# Minibinder variants against Thermoplasma acidophilum adenylate kinase

A phenylalanine on a loop of Thermoplasma acidophilum adenylate kinase offered an aromatic surface to a 66-residue minibinder, at a site that also included methionines and several charged side chains.

Target sequence: MRSVITGVAGVGKTTVLDIVSKETGIKIVNYGTLMFDLAKKRGLVENRDQMRKLSRDIQIDLQKNAATEIGRMEDVIVDTHMSIKTPFGYLPGLPEWVLREINASAFIIIEADPELILRRRQNDPTRARDEDSVESIREHQEINRAFAAAYSIFSGATVKIITNEEGKPDKAAHDIIKVIAVD

Starting binder: MSASNETPEEYFADLQEIVKDVKEKYGGSTGPAARAGLLWDLYMFVIIHDDPNEALIDFAFDLEDQ

A model of the two together, with the target as the first chain:
């Protein structure tokens, strides 16, 4: 079974997925990390910063190759973005050919209280933007639901929304495990 | 944590270089082809670094205002 998981920055996704990995041993693949690892194997880059300097054709090829690699895995959680906020609107994180190759059985959205997310982002020294707001975070979480619904129609998959309540990452992890369990 | 394998100083320096490169690539551009290129570069940045780049977003807003 292949599943796709997303959560906006500050949702606590890493903590929740670490619990899932520890308890089940399921492979968790971050899409961008896989693209980077494939580029390194081909001798195209030595570090992540060089990825953006590759030609567009090579970047597209890496995106396709990552999807093909995931499609060969039997049991995997794909950690990626379902939507990307831009000034021109929300961009799909999963183009059609990536969706086709992954052929996921479930799309899982980890959500949290937008006020909690904003607080976590404001405490992160790598983030300092006044364009963050409770309303913008709420909107991005709602948009992820809309994109997940579209992806689910294309794939014949389910959509599950899992709330990561403050102080309860174990509960969110166990809810994910119920979705991905085949038994 | 966005770039968890970098110090804040390293992350900020990398960000400034990225913004400079994107500004050189698209700063004088108009029309749909420039937008498509910027959208792909934003996709690549978000996917590879697993974190929105606020300076790239700010630059894209400046481009929209032109």
């Amino acid at each position: 079974m292949r599943s796709v998981i997303t959560g906006v920055a500050g949702v606590g996704k890493t903590t929740v997925l670490d619990i899932v990995s520890k308890e089940t041993g399921i492979k968790i693949v971050n899409y961008g990390t896989l693209m980077f690892d494939l580029a390194k194997k081909r001798g195209l880059v030595e570090n992540r910063d060089q990825m953006r300097k590759l030609s567009r054709d090579i970047q597209i090829d890496l995106q396709k190759n990552a999807a093909t690699e995931i499609g060969r895995m039997e049991d995997v959680i794909v950690d990626t973005h379902m939507s990307i906020k831009t000034p021109f609107g929300y961009l799909p994180g999963l183009p059609e050919w990536v969706l086709r190759e992954i052929n996921a059985s479930a799309f899982i959205i980890i959500e949290a209280d937008p006020e909690l997310i904003l607080r976590r982002r404001q405490n992160d020294p790598t983030r300092a933007r006044d364009e963050d707001s409770v309303e913008s975070i709420r909107e991005h979480q709602e948009i992820n639901r809309a994109f997940a619904a579209a992806y689910s129609i294309f794939s014949g998959a389910t959509v599950k929304i899992i709330t990561n309540e403050e102080g309860k990452p174990d509960k969110a992890a166990h809810d994910i495990i119920k979705v991905i369990a085949v038994d | 944590m966005s770039a968890s394998n970098e110090t804040p100083e390293e992350y900020f320096a990398d960000l400034q270089e990225i913004v400079k490169d994107v500004k050189e690539k698209y700063g004088g551009s108009t029309g749909p082809a420039a937008r498509a290129g910027l959208l792909w570069d934003l996709y690549m940045f978000v996917i590879i670094h697993d974190d929105p780049n606020e300076a790239l977003i700010d630059f894209a807003f400046d481009l929209e205002d032109q």

All structures and outcomes here came from computational prediction, and real binding may differ.

The binder's second helix supplied most of the starting interface, reaching target Phe88, Ile84, Met35 and Gln59. Each candidate was made from the running best and compared with it, and its mutations were kept only where stated. Mutated residues always belong to the binder, and their contact partners to the target.

## 1. Positions 35, 38 and 51

The first candidate had leucine in place of Arg35, isoleucine in place of Leu38 and tryptophan in place of Asp51. Arg35 and Leu38 had rested against target Phe88, while Asp51 had formed a salt bridge with Arg127. Predicted binding was weaker. No reliable pose emerged, leaving the responsible mutation unidentified.

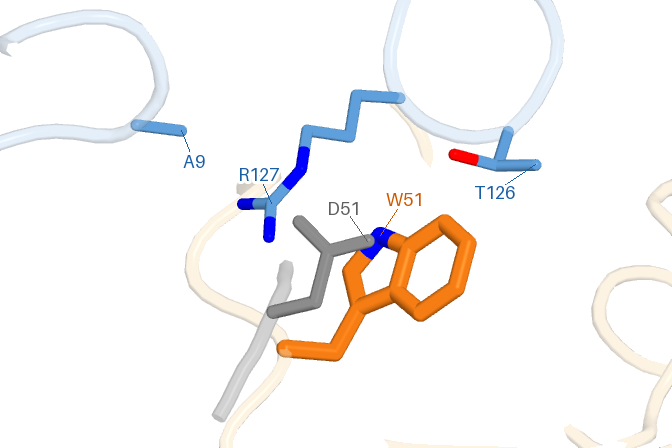
Tryptophan (orange) in place of Asp51 (gray), with target Ala9, Thr126 and Arg127 in blue. These views use one predicted model apiece and draw its polar contacts as dashes; the discussion ignores those that don't recur across predictions.

## 2. Positions 14, 35 and 52

Histidine went in place of Asp14, isoleucine in place of Arg35 and glutamine in place of Pro52. Asp14 had sat near the like-charged target Asp49, Arg35 had touched Phe88, and Pro52 had grazed Ala9 and Arg127. The set was predicted to be strongly deleterious. The binder could not be placed with confidence; losing proline may have loosened the loop after the second helix.

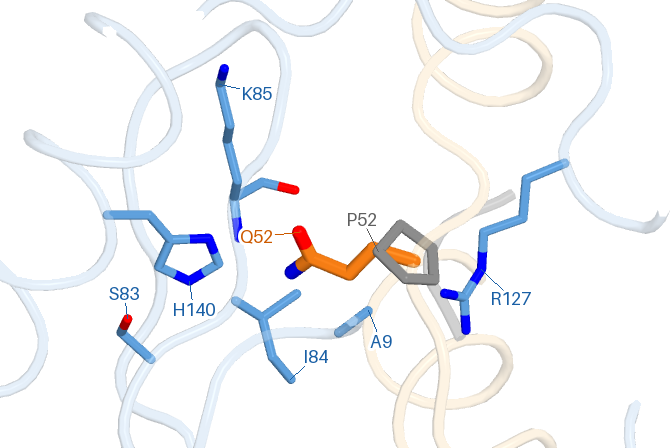
Glutamine in place of Pro52, with target Ala9, Ile84, Arg127 and His140.

## 3. Positions 5, 38 and 61

This candidate carried glycine in place of Asn5, phenylalanine in place of Leu38 and valine in place of Phe61. Asn5 had lacked a steady partner, whereas Leu38 and Phe61 had met target Phe88 and Pro87, respectively. The combination was computed to be unfavorable. A poorer fit against that target loop was plausible, though no dependable pose supported it.

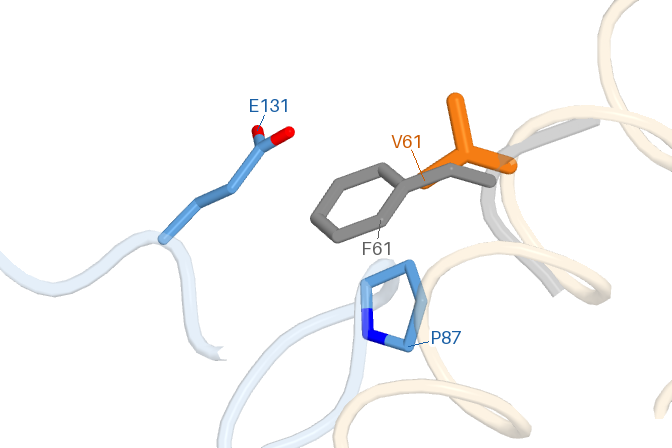
Valine in place of Phe61, with target Pro87 and Glu131.

## 4. Positions 40, 42 and 52

Isoleucine stood in place of Trp40, glutamine in place of Leu42 and tryptophan in place of Pro52. Trp40 had lain against target Arg56, Gln59, Ile60 and Gln63, hydrogen bonding to Gln59. Leu42 had touched Thr86, and Pro52 had brushed Ala9 and Arg127. Predicted binding was much weaker, with no trustworthy pose. Removing the broad indole ring probably contributed, but was not tested alone.

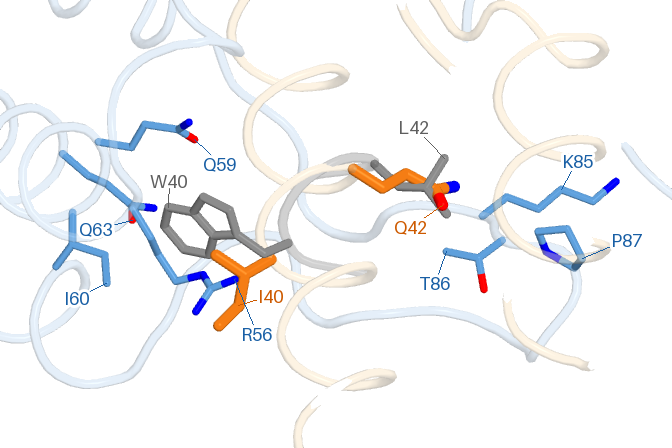
Isoleucine in place of Trp40 and glutamine in place of Leu42, with target Arg56, Gln59, Ile60 and Thr86.

## 5. Position 6

The sole mutation was tyrosine in place of Glu6, a loop residue without lasting target contact. It was predicted to be deleterious. The resulting pose was uncertain, and the contacts offered no explanation.

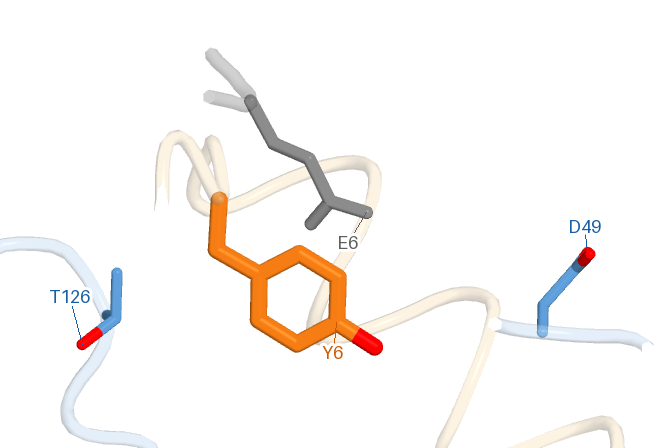
Tyrosine in place of Glu6, with target Asp49 and Thr126.

## 6. Positions 2, 17 and 61

Proline came in place of Ser2, aspartate in place of Glu17 and valine in place of Phe61. Ser2 had skimmed target Thr126, Glu17 had paired with Lys53, and Phe61 had leaned on Pro87. Predicted binding weakened. In a shifted pose, Pro2 met Thr126 and Val61 retained Pro87, but Asp17 only grazed Arg52. The lost salt bridge or the smaller side chain at 61 may have been costly.

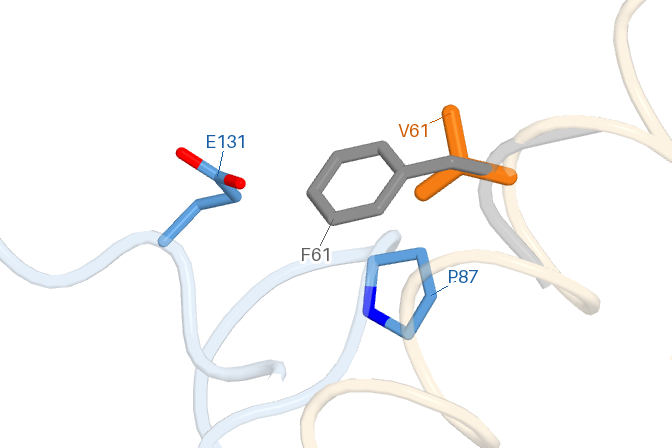
Valine in place of Phe61, shown with target Pro87 and Glu131.

## 7. Positions 8, 37 and 54

The mutations were tyrosine in place of Pro8, glutamate in place of Gly37 and aspartate in place of Glu54. Pro8 had contacted target Pro125, Gly37 had just reached Arg56, and Glu54 had lain near the like-charged Asp132. Together they were computed to be unfavorable. Without a reliable pose, the cause remained open.

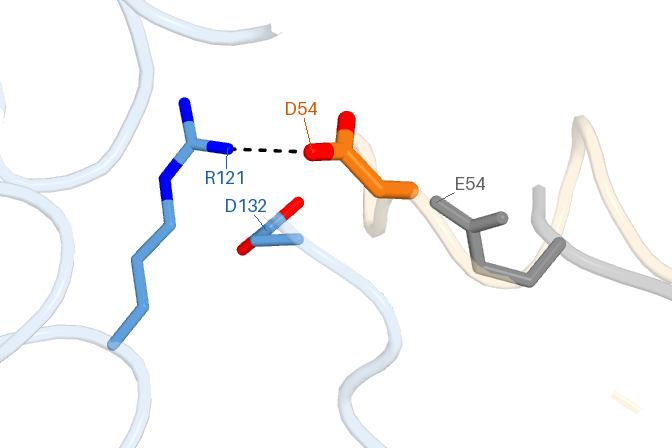
Aspartate in place of Glu54, with target Arg121 and Asp132 and the old binder overlaid on the new pose.

## 8. Positions 5, 51 and 58

This candidate had aspartate in place of Asn5 and asparagine in place of both Asp51 and Asp58. Only Asp51 had held a steady partner, target Arg127. The set was predicted to be neutral. Asn51 touched Ala9 and made a backbone hydrogen bond with Arg127, while Asn58 met Pro87. The Arg127 salt bridge thus seemed replaceable, perhaps because new contacts compensated.

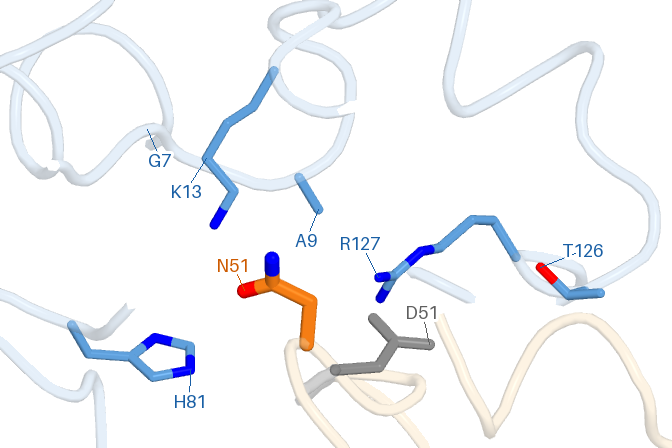
Asparagine in place of Asp51, with target Ala9, His81 and Arg127.

## 9. Positions 26, 35 and 44

Glutamate went in place of Tyr26, and tyrosine in place of both Arg35 and Met44. Tyr26 had brushed target Arg56, Arg35 had touched Phe88, and Met44 had nestled against Met35 and Gln59. Predicted binding was weaker. Glu26 had no steady partner, Tyr35 kept Phe88, and Tyr44 added packing against Met51 and a hydrogen bond to its backbone. However, the pose shifted and binder Leu39 and Leu42 left Thr86, possibly outweighing those gains.

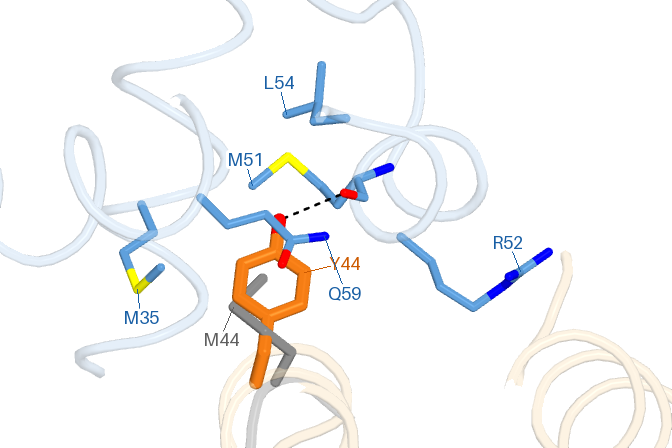
Tyrosine in place of Met44, with target Met35, Met51 and Gln59.

## 10. Positions 40, 43 and 47

The second helix received alanine in place of Trp40, glycine in place of Tyr43 and alanine in place of Ile47. Trp40 had covered the target helix around Gln59, Tyr43 had engaged Gln63 and Ile84, and Ile47 had met Tyr31, His81 and Ile84. The result was computed to be highly unfavorable. No credible pose remained, probably because so much nonpolar surface was removed at once.

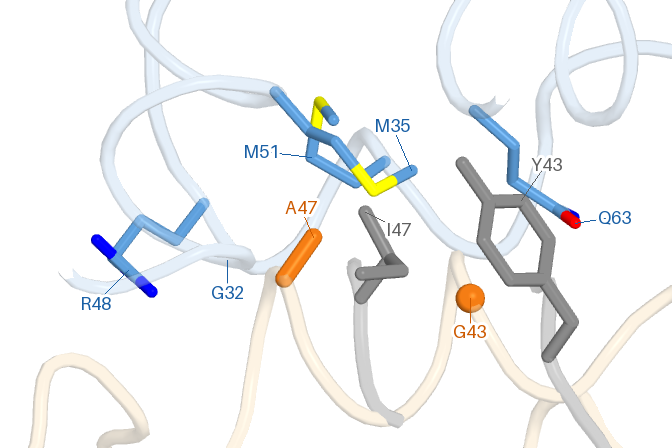
Alanine in place of Ile47 and glycine in place of Tyr43, with target Met35, Met51 and Gln63 and the old binder overlaid on the new pose.

## 11. Positions 43, 49 and 54

Glutamine stood in place of Tyr43, tyrosine in place of His49 and glycine in place of Glu54. Tyr43 had contacted target Gln63 and Ile84, His49 had grazed Arg48 and Asp49, and Glu54 had neighbored Asp132. These mutations were predicted to be deleterious. The pose was unresolved; losing the ring at 43 or destabilizing the third helix with glycine could have contributed.

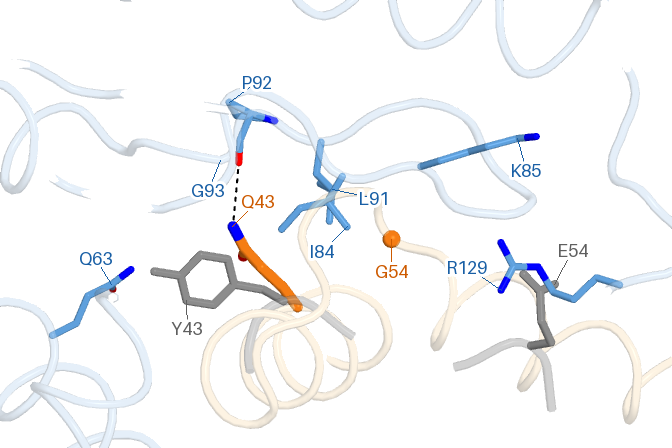
Glutamine in place of Tyr43 and glycine in place of Glu54, with target Gln63, Ile84, Lys85 and Gly93.

## 12. Positions 1, 6 and 14

This candidate combined arginine in place of Met1, tyrosine in place of Glu6 and lysine in place of Asp14. Met1 had skimmed target Asp124, Glu6 had lacked a steady partner, and Asp14, on the first helix, had sat near Asp49. Predicted binding was stronger, and this became the running best.

Lys14 formed a salt bridge with Asp49, while Arg1 lightly touched Arg48 and Tyr6 brushed Asp49 and Thr126. Turning repulsion into attraction was the likeliest explanation, since Tyr6 alone had been computed to be unfavorable, but the lysine was never tested separately.

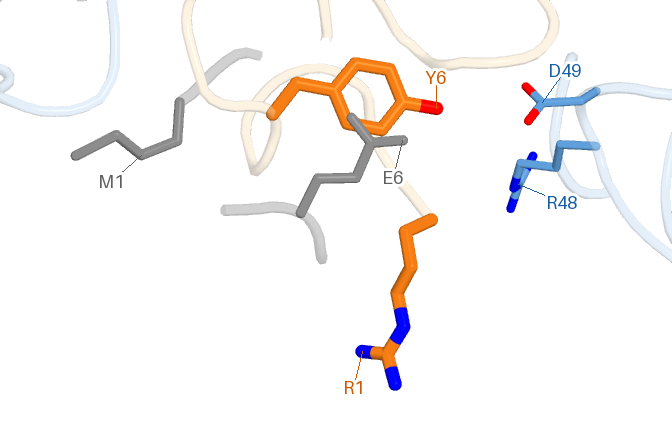
Arginine in place of Met1 and tyrosine in place of Glu6, with target Arg48 and Asp49 and the old binder overlaid on the new pose.

## 13. Positions 35, 37 and 55

Leucine came in place of Arg35, phenylalanine in place of Gly37 and lysine in place of Ala55. Arg35 had rested on target Phe88, Gly37 had grazed Arg56, and Ala55 had just reached Glu131 and Asp132. Predicted binding fell sharply, and no reliable pose showed why. Every candidate replacing Arg35 had fared worse, though always with other mutations present.

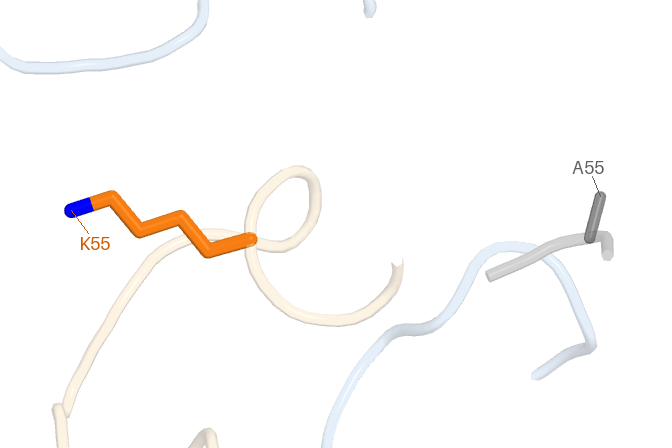
Lysine in place of Ala55, with the old binder overlaid on the new pose and no target residue near enough to draw.

## 14. Positions 37, 64 and 65

The mutations were aspartate in place of Gly37, phenylalanine in place of Glu64 and leucine in place of Asp65. Gly37 had lightly contacted target Arg56, and the acidic pair ending the third helix had lacked steady partners. The candidate was computed to be favorable and became the running best.

Asp37 formed a salt bridge with Arg56 and Leu65 settled against Phe88, while Phe64 found no steady contact. Charge pairing and nonpolar packing may both have helped. Glutamate at 37 had been part of a losing set in candidate 7, so an acid there did not guarantee a gain.

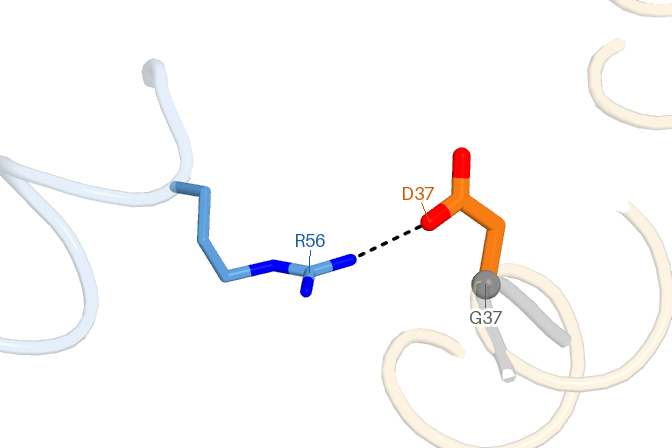
Aspartate in place of Gly37, with target Arg56.

## 15. Position 58, isoleucine

Isoleucine went in place of Asp58, a third-helix residue that by then touched target Pro87 and lay near the like-charged Glu131. The mutation was predicted to be neutral and was not kept. Ile58 preserved the Pro87 contact, and removing the charge apparently brought little net benefit.

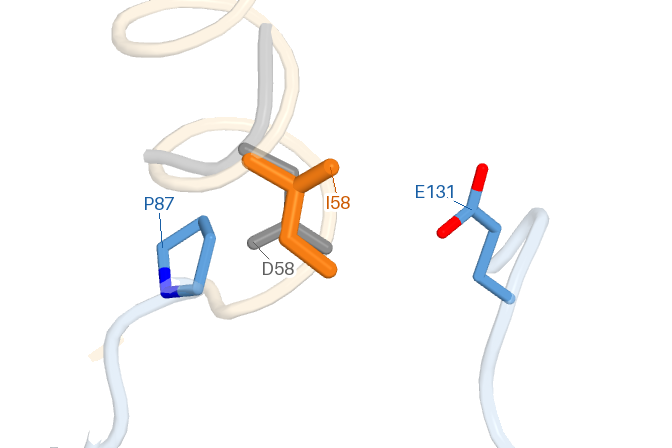
Isoleucine in place of Asp58, with target Pro87 and Glu131.

## 16. Position 58, valine

Valine went in place of the same Asp58, beside target Pro87 and Glu131. Predicted binding was weaker. Val58 scarcely reached Pro87, and binder Glu17 lost a salt bridge with Arg52. As aspartate and isoleucine both lay against Pro87, maintaining that contact may have mattered more than charge.

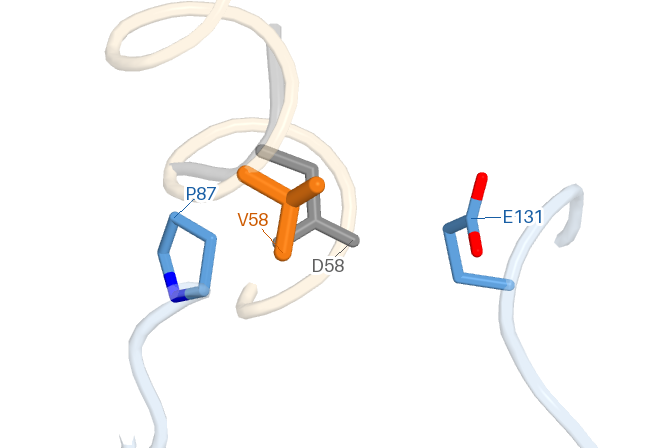
Valine in place of Asp58, with target Pro87 and Glu131.

## 17. Position 42

This candidate had isoleucine in place of Leu42, a second-helix residue that no longer held a steady target contact. The mutation was predicted to be beneficial and was kept. Ile42 only brushed Thr86, but binder Ile47 gained contact with Tyr31 and Phe64 with Phe88. Meanwhile, Glu17 lost its salt bridge with Arg52 and Tyr43 its hydrogen bond to Gln63. Local contacts explained little; the differently branched side chain may have adjusted how the helices sat.

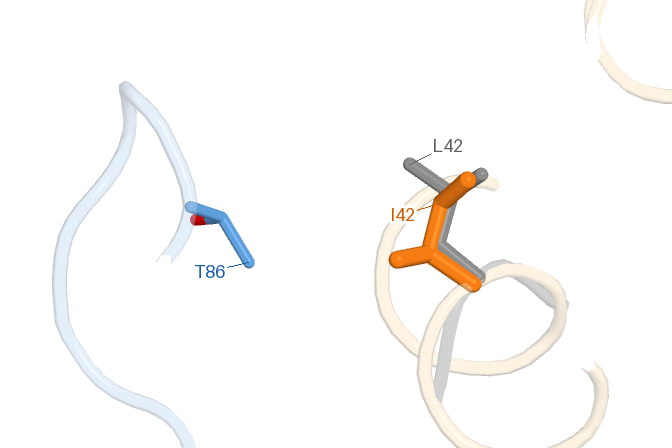
Isoleucine in place of Leu42, with target Thr86.

## What the predictions favored

Candidate 17 was the overall best, with a confidently modelled interface and much stronger predicted binding than the start. It carried Arg1, Tyr6, Lys14, Asp37, Ile42, Phe64 and Leu65.

Final binder: RSASNYTPEEYFAKLQEIVKDVKEKYGGSTGPAARADLLWDIYMFVIIHDDPNEALIDFAFDLFLQ

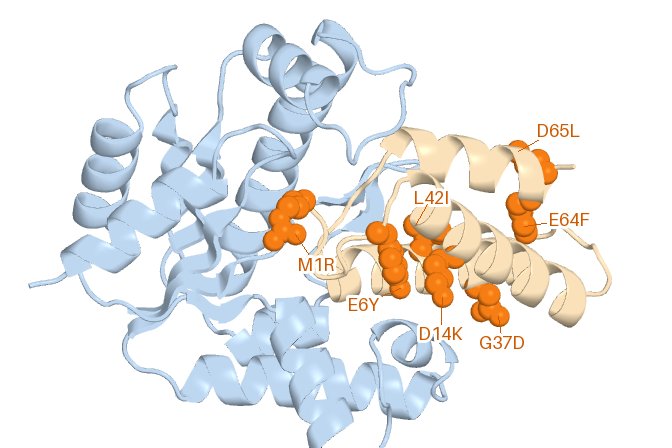
The final complex, with the target pale blue, the binder pale orange and side chains differing from the start as orange spheres.

The predictions favored large aromatic and aliphatic side chains along the binder's second helix: Trp40 against target Gln59, Ile60 and Trp97, Tyr43 and Ile47 against Ile84, and Met44 and Ile48 against Met35. Target Phe88 was covered by the binder's nonpolar Leu39, Phe61, Phe64 and Leu65, together with Arg35.

Around this core they favored complementary charges: a positive residue at binder position 14 for target Asp49, and acids at 37 for Arg56 and at 21 and 41 for Arg52. Isoleucine was preferred to leucine at 42, and position 58 accepted aspartate or isoleucine.

They disfavored valine at 58 and, on its own, tyrosine at 6. Shrinking Trp40, Tyr43, Ile47 or Phe61, or replacing Arg35, Leu38 or Pro52, also appeared best avoided, although that evidence came only from combined mutations.